# Side-chain swaps in a minibinder against a Lactococcus DUF4176 protein

The target was a DUF4176 domain-containing protein from Lactococcus, possibly a single domain of it.

Target sequence: MSKQLTPLPVGSVVKVTGSDQEFVIISQMPVTEINGQQGYFEFGAATLPMGLVSQEIIFFNSEDIDQIVYLGYIDVQFQEFANQYEDLSATVQYKKLKITTVDNHQEARSEVFGF

Starting minibinder, 71 residues: ETTEAPYRDPKGRRFVVRLDLDGEEEPKVTLIALDADDDEDDDEETRRFKEQIMNLGRRIGRLALRARRRQ

The predicted pose of the binder on its target:
């Protein structure tokens, strides 16, 4: 019925719809603002190979992932986060946002990380 | 097609979580121990975390299979 929420560990490398670039996931459930509406995405990521050097952070959800290129490190803390993921998303006071095709993924920047 | 990730359990023991994505319907998930074989003595908490990593591996594998089908 609903879209499946699937957490991926930080350090995972993915390809996202509309781009040939590889992105490394660096944030879980970032809060941002698009078109005046505050909300969250499941992931925030940086462009490889340089990472977060230009403050270009893209945001996307699991349904936007076209390929998992590399699966990142899984430890107990990530495992516990993943087990509580649905509960955490239900307590977030923001709606889940969806990306648009305009400026694919690279315009969903925000100050969520304090960068 | 296979994908692997490192994993450490609550006691710091090392594993590899392997996702086999050769099928179309369900991923095959294997937890491979890299350290000593004293997991026969796993307490209930350790067993629960192992079950949780297997479930997480299945969720991640399903995401990968769905993404492949969209292409």
């Amino acid at each position: 019925m609903s879209k499946q929420l699937t957490p991926l560990p930080v350090g995972s490398v993915v390809k996202v719809t509309g781009s040939d670039q590889e992105f490394v996931i660096i944030s879980q459930m970032p809060v941002t603002e698009i078109n005046g509406q505050q909300g969250y995405f499941e992931f925030g990521a940086a462009t490889l190979p340089m990472g977060l050097v230009s403050q270009e952070i893209i945001f996307f959800n699991s349904e936007d992932i076209d390929q998992i290129v590399y699966l990142g490190y899984i430890d107990v803390q990530f495992q516990e986060f993943a087990n509580q993921y649905e509960d955490l998303s239900a307590t977030v006071q923001y709606k889940k946002l969806k990306i648009t095709t305009v400026d694919n993924h690279q315009e969903a920047r925000s100050e969520v990380f304090g960068f | 097609e296979t994908t692997e990730a490192p994993y450490r359990d609550p006691k710091g023991r090392r594993f590899v979580v392997r996702l086999d994505l050769d099928g179309e319907e369900e991923p095959k998930v294997t937890l491979i121990a890299l350290d000593a074989d004293d997991d026969e003595d796993d307490d209930e908490e350790t067993r629960r975390f192992k079950e949780q990593i297997m479930n997480l591996g299945r969720r991640i594998g399903r995401l990968a299979l769905r993404a492949r089908r969209r292409q």

The site on the target ran from the N-terminal loop (K3–L8) across a helix and strand (S62–I68) and a largely hydrophobic loop (L71–D75) to the helix bearing V76, F78, Q79, A82 and N83. The binder laid its first strand along target Y73 and I74 and covered the rest with a helix. All structures and binding effects described here were predicted, not measured, and may be mistaken.

## 1. A5→G + L56→W

Binder A5, in the first strand, lay against target L71 and I74, while helix residue L56 rested on target F78 and A82. The variant was predicted to impair binding, and no reliable complex emerged. Glycine may have loosened the strand, or tryptophan may have crowded the helix.

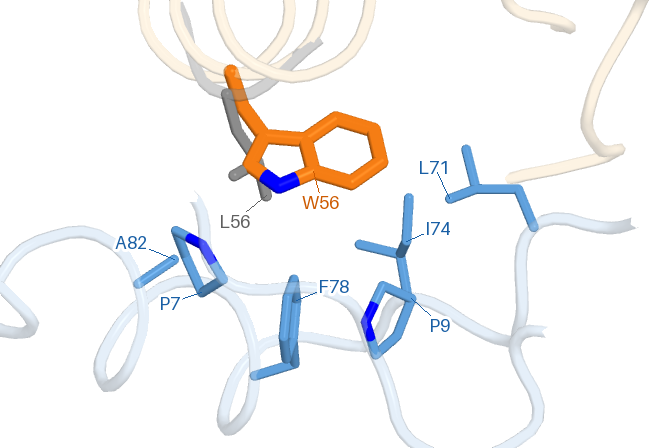
L56→W near target I74, F78 and A82, with the old side chain gray, the new one orange and target residues blue. The close-ups each come from a single predicted structure, whose polar contacts are dashed; the text goes by what most predictions agree on, which may be fewer bonds.

## 2. Y7→F + R8→N

In the binder's strand, Y7 touched target I74 and hydrogen-bonded to Q79. Its neighbor R8 lay on target Y73 and made a backbone hydrogen bond with I74. Predicted binding was essentially unchanged, and neither swap was kept. F7 retained only I74, N8 hydrogen-bonded to Y73 instead of I74, and binder I53 left I74. The tyrosine's bond to Q79 therefore seemed dispensable.

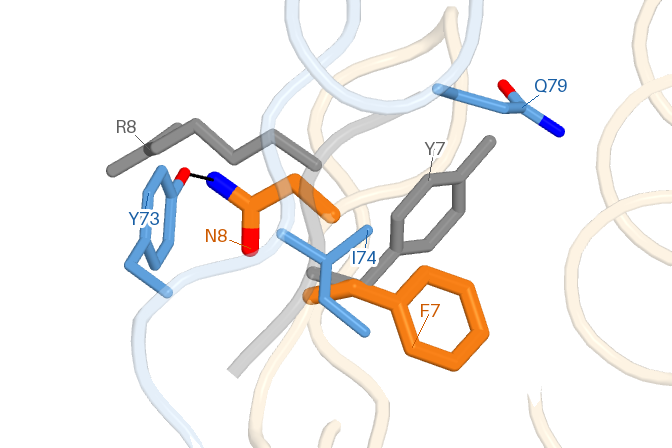
Y7→F and R8→N with target Y73, I74 and Q79.

## 3. L19→R + R66→W

Binder L19, in the second strand, only grazed target L71, as helix residue R66 did target Q4 and T6. This pair was expected to hurt, and left the binder's placement uncertain. Such faint contacts explained little, though a charge replacing leucine might have disturbed the binder's own fold.

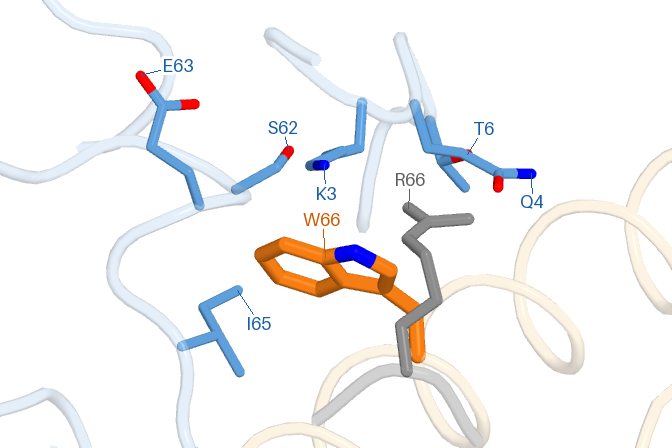
R66→W near target K3, Q4, T6 and E63.

## 4. R66→Q + R70→Y

Binder R66 sat at the fringe of the site, whereas R70, a helical turn later, hydrogen-bonded to the backbone of target E63 and I65. Binding was predicted to suffer, with no dependable arrangement of the chains. Tyrosine cannot match arginine's fan of hydrogen-bond donors, a plausible cause, although R66→Q may have contributed.

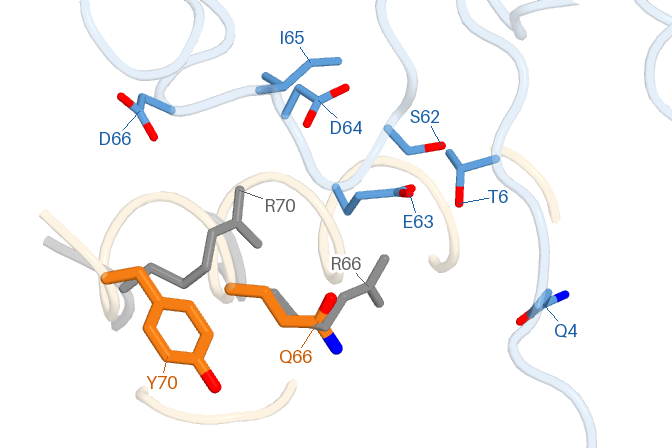
R66→Q and R70→Y near target Q4, T6, E63 and I65.

## 5. D9→F + R70→A

Strand residue D9 of the binder brushed target V76, and R70 held the target backbone at E63 and I65. The swaps were expected to hurt binding and gave no trustworthy complex. Alanine has no side-chain donors, so this again suggested an anchoring role for R70, without isolating it.

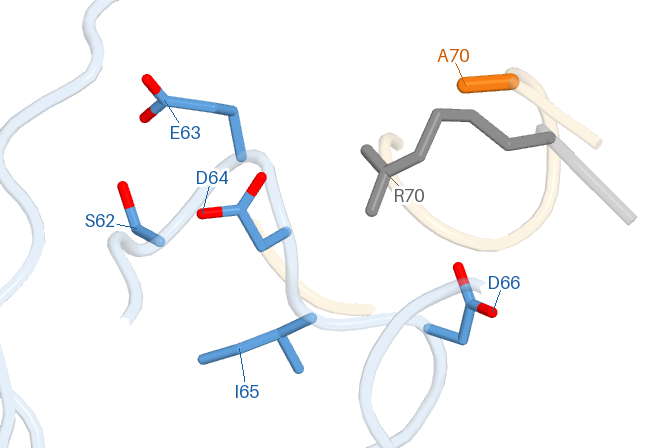
R70→A beside target E63, I65 and D66.

## 6. R8→M + R59→K

Binder R8 contacted target Y73 and I74. On the helix, R59 formed a salt bridge with target E86 and a hydrogen bond to the backbone of target L5. No real change in binding was predicted, so the starting design stayed. K59 preserved the salt bridge alone, and M8 merely skimmed target Y73–V76. Neither arginine appeared essential.

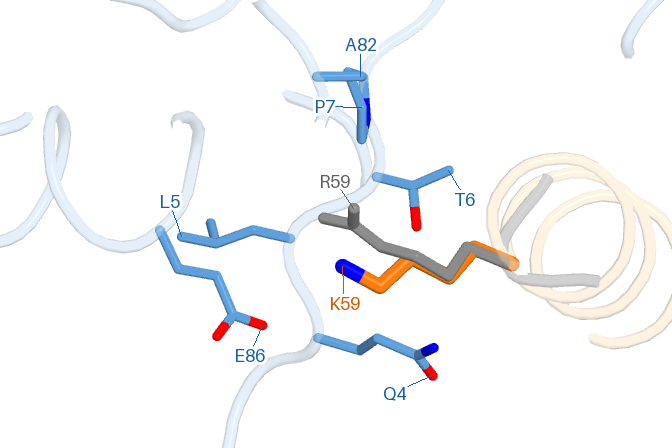
R59→K with target L5, T6 and E86.

## 7. R8→V + R59→Y

The same binder arginines were replaced, R8 beside target Y73 and I74, and R59 between target L5 and E86. This combination was predicted to impair binding, and the binder found no convincing position. A rigid ring at 59 may have fitted poorly against the target's N-terminal loop, but the swaps were not separated.

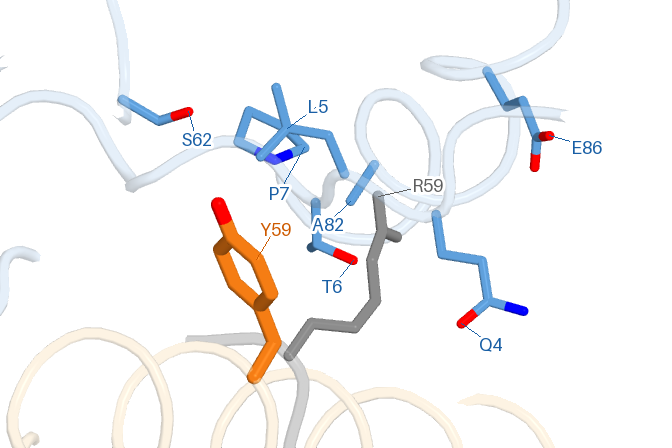
R59→Y near target Q4, L5, T6 and E86.

## 8. Y7→K + R66→H

Binder Y7 spanned target I74 and Q79, while R66 lightly met target Q4 and T6. The variant was expected to hurt, and its docking was unresolved. Lysine would bring a charge close to the hydrophobic I74, which may have been unfavorable, though the histidine could also have been responsible.

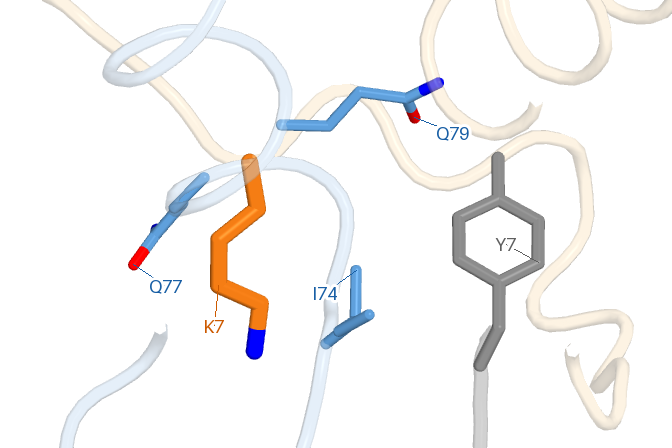
Y7→K near target I74, Q77 and Q79, with the variant superimposed on the earlier design's pose.

## 9. L56→M + R62→A

Both positions lay on the binder's helix, L56 against target F78 and A82, and R62 just within reach of target Q4. Weaker binding was predicted, without a credible complex. Flexible methionine may have filled the hydrophobic patch less snugly than leucine, or R62 may have mattered more than its contact suggested.

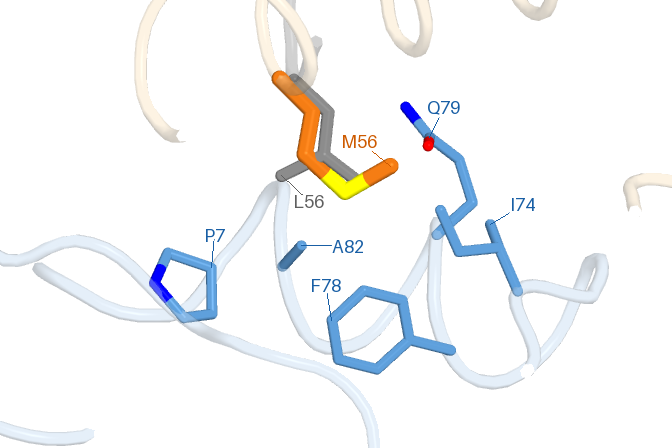
L56→M near target I74, F78 and A82.

## 10. I53→V

Helix residue I53 of the binder leaned on target I74. Shortening it by one carbon was expected neither to help nor to hurt, and the swap was not retained. V53 only grazed target Q79, while binder Y7 lost contact with Q79 and binder F49 lost its backbone hydrogen bond to it. Those interactions apparently counted for little here.

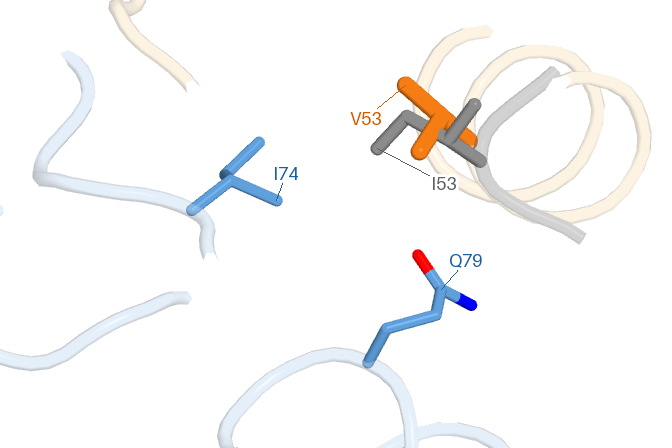
I53→V with target I74 and Q79.

## 11. R8→I + L56→W

Binder R8 ran alongside target Y73 and I74, and L56 covered target F78 and A82. The pair was predicted to impair binding and yielded no reliable structure. Tryptophan at 56 had now accompanied a predicted loss with two different partners, consistent with limited room there but short of proof.

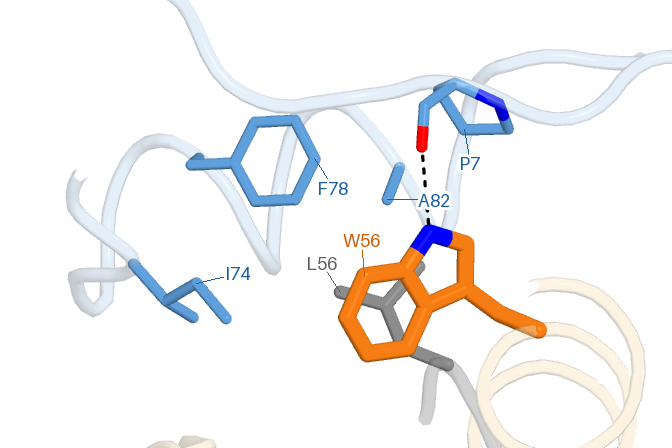
L56→W beside target P7, I74, F78 and A82.

## 12. P6→W + D9→Y

Binder P6 rested on target Y73 and shared a backbone hydrogen bond with I74, while D9 was marginally in contact with target V76. Placing aromatics at both sites was expected to hurt, and the modelled complex was uncertain. Losing proline's constraint or adding bulk could have disrupted the strand's pairing with the target.

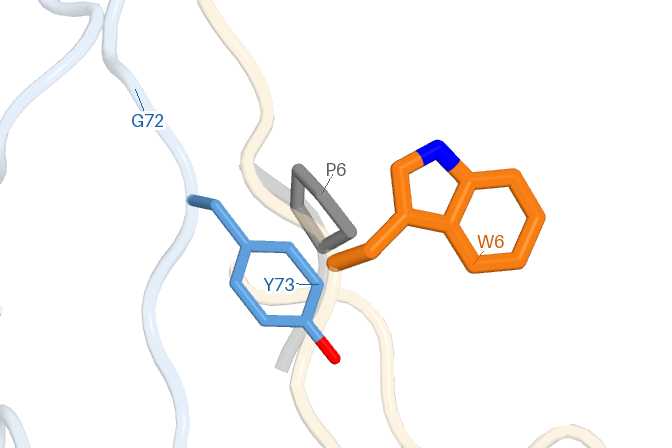
P6→W next to target G72 and Y73.

## 13. R59→N + Q71→R

Binder R59 reached target E86 and the backbone of L5. The binder's C-terminal Q71 touched target D66 and hydrogen-bonded to its backbone. Together the swaps were predicted to improve binding greatly, and this became the best design so far.

N59 gave up the salt bridge and settled against target Q4 and T6, while R71 kept the D66 contacts. Binder L63 also gained target I65, and binder R70 now lay against target E63. A shorter residue at 59 may have let the helix seat more closely, and a positive charge should suit the acidic E63–D66 stretch, but the credit could not be divided.

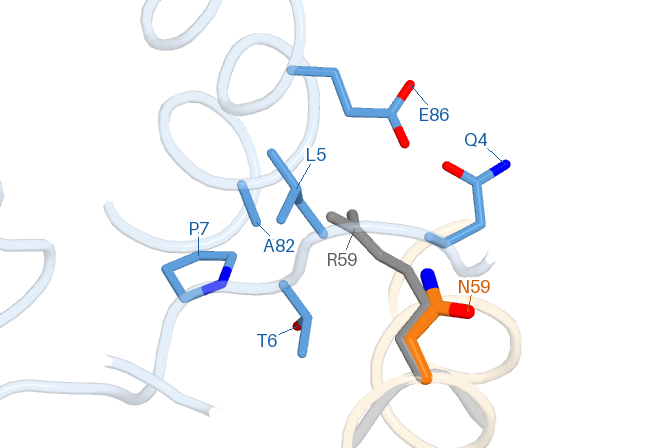
R59→N with target Q4, L5, T6 and E86.

## 14. I53→V

Binder I53, still against target I74, was shortened again, now alongside N59 and R71. This time a large improvement in binding was predicted, and V53 joined the best design so far. Valine maintained the I74 contact, and binder Q52 gained packing and a hydrogen bond with target Q79. The smaller side chain may have suited a reseated helix. Given the neutral result in variant 10, its value evidently depended on the other swaps.

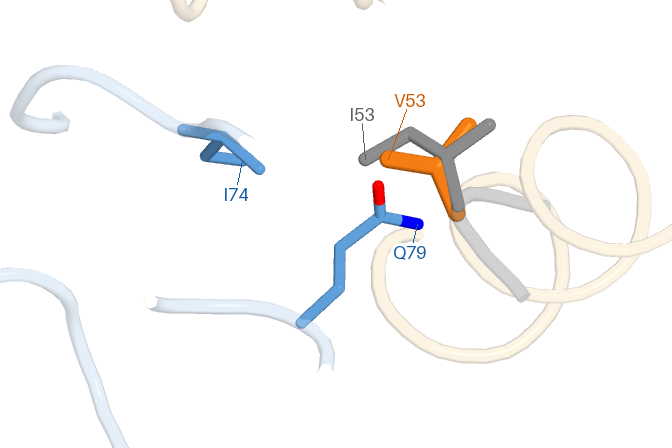
I53→V beside target I74 and Q79.

## 15. L63→I + R66→I

In the best design so far, helix residue L63 nestled among target S62, I65 and I68, and R66 touched target K3 despite their like charges. The variant was expected to hurt binding. I63 met only target T6, I66 scarcely reached K3, binder Y7 lost target Q79, and binder P10 lost target V76. Isoleucine branches nearer the backbone than leucine and may have fitted the pocket poorly, outweighing any relief of charge repulsion.

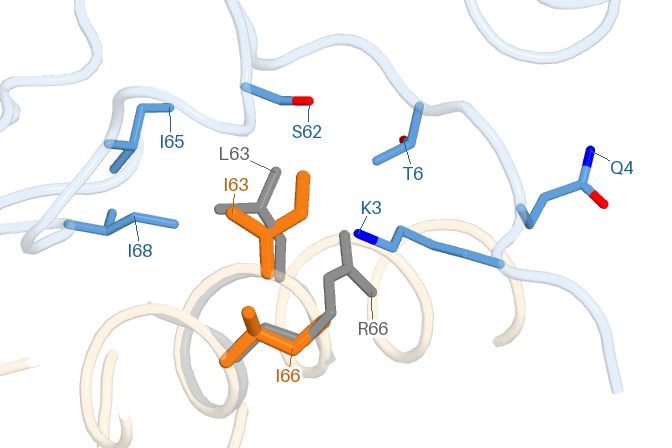
L63→I and R66→I with target K3, T6, S62, I65 and I68.

## 16. R66→Y + A67→Y

Near the end of the binder's helix, R66 lay against target K3 and A67 against target D66. These swaps were predicted to impair binding severely, leaving no dependable pose. Alanine's contact implied a close approach to the target, probably too close for tyrosine, although R66→Y could have shared the blame.

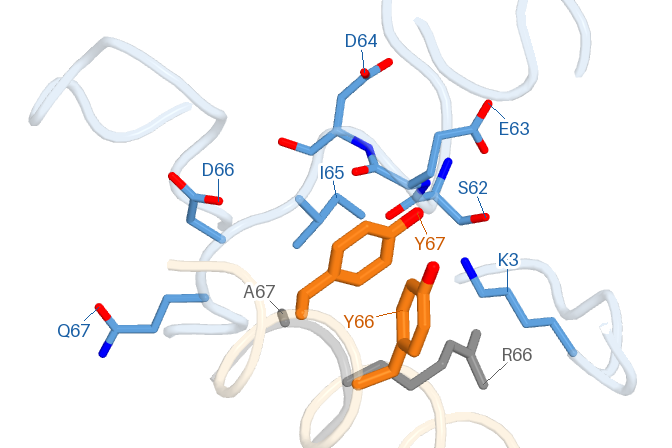
R66→Y and A67→Y near target K3, E63 and D66, with the variant overlaid on the earlier design's pose.

## 17. N59→H

Binder N59 sat against target Q4 and T6. This single swap was expected to hurt badly, and the complex could no longer be modelled reliably. As with tyrosine in variant 7, a rigid ring may have been hard to accommodate where compact asparagine and flexible arginine or lysine had fitted.

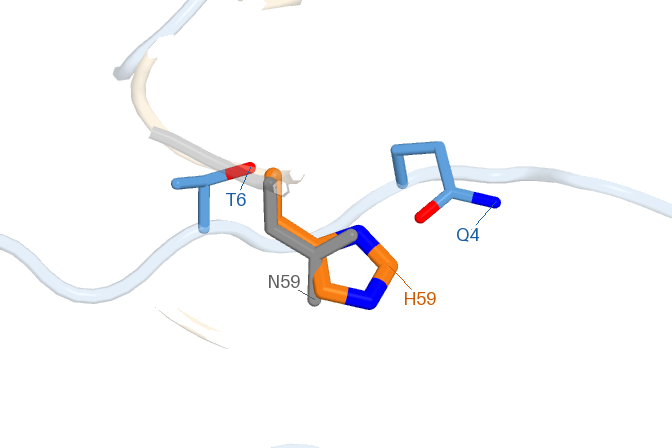
N59→H next to target Q4 and T6.

## 18. V53→Q

Binder V53 made hydrophobic contact with target I74. Glutamine here was predicted to impair binding substantially. Q53 hydrogen-bonded to target Q79 instead, and binder L63 gained target T6, but binder Y7 lost Q79 and binder R8 no longer packed against target Y73. A longer, polar side chain probably unsettled the packing around I74, which the new bond did not repay.

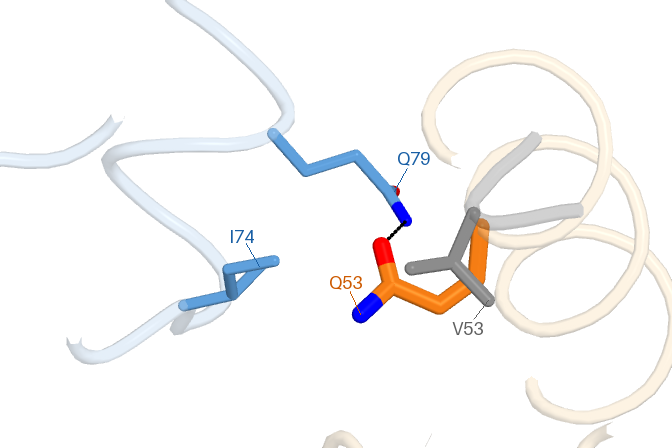
V53→Q with target I74 and Q79.

## 19. Y7→V + R8→V

Binder Y7 contacted target I74 and hydrogen-bonded to Q79, while R8 packed on target Y73 and hydrogen-bonded to both it and the I74 backbone. The paired valines were expected to help, and both were adopted.

V7 kept I74, and V8 kept the Y73 packing and the backbone bond. Binder F49 gained target D75 but lost E80, and the hydrogen bonds from binder residues 7, 49 and 52 to target Q79 disappeared. Valine favors strand conformations, so it may have steadied the pairing. V8 had also featured in variant 7, suggesting that R59→Y or the earlier background caused that predicted loss.

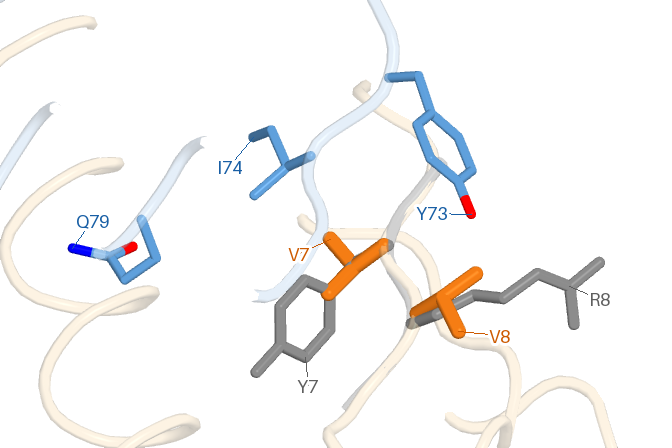
Y7→V and R8→V with target Y73, I74 and Q79.

## What the predictions favor

Variant 19 was the best overall, carrying Y7→V + R8→V + I53→V + R59→N + Q71→R. Its interface was modelled with confidence, and its predicted binding was far better than that of the starting design.

Final sequence: ETTEAPVVDPKGRRFVVRLDLDGEEEPKVTLIALDADDDEDDDEETRRFKEQVMNLGRNIGRLALRARRRR

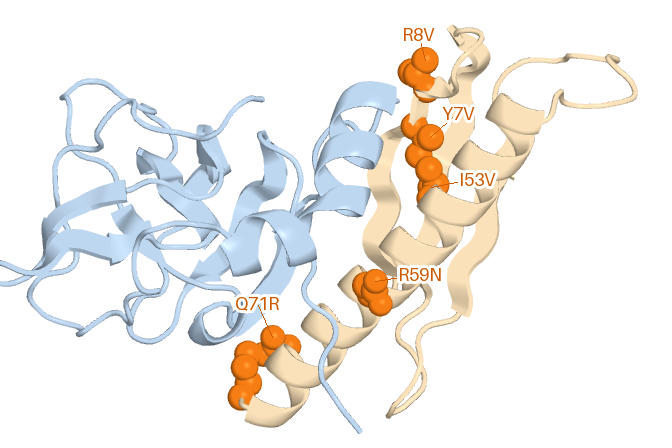
The final complex, with the target pale blue, the binder pale orange and side chains that differ from the start as orange spheres.

The predictions favored a binder strand with compact, nonpolar residues (A5, P6, V7 and V8) along target L71–I74, with backbone hydrogen bonds to I74. On the helix, binder F49, L56, I60 and L63 supplied hydrophobic cover, with the leucines retained over target I74 and F78 and over I65 and I68. Position 59 did best as a small polar asparagine beside target Q4 and T6, introduced together with R71, and in that setting position 53 preferred valine. At the acidic end of the site, the favored arrangement was a small A67 with R70 and R71 bonding to the target backbone at E63, I65 and D66.

The clearest things to avoid were histidine at binder position 59 and glutamine at 53, each tested alone. Large aromatics at 6, 9, 56, 59, 66, 67 or 70, and any replacement of R66 or R70, were disfavored too, though only in paired swaps. Hydrogen bonds to target Q79 and the salt bridge to E86 appeared expendable, and the predictions favored close, well-shaped packing over either.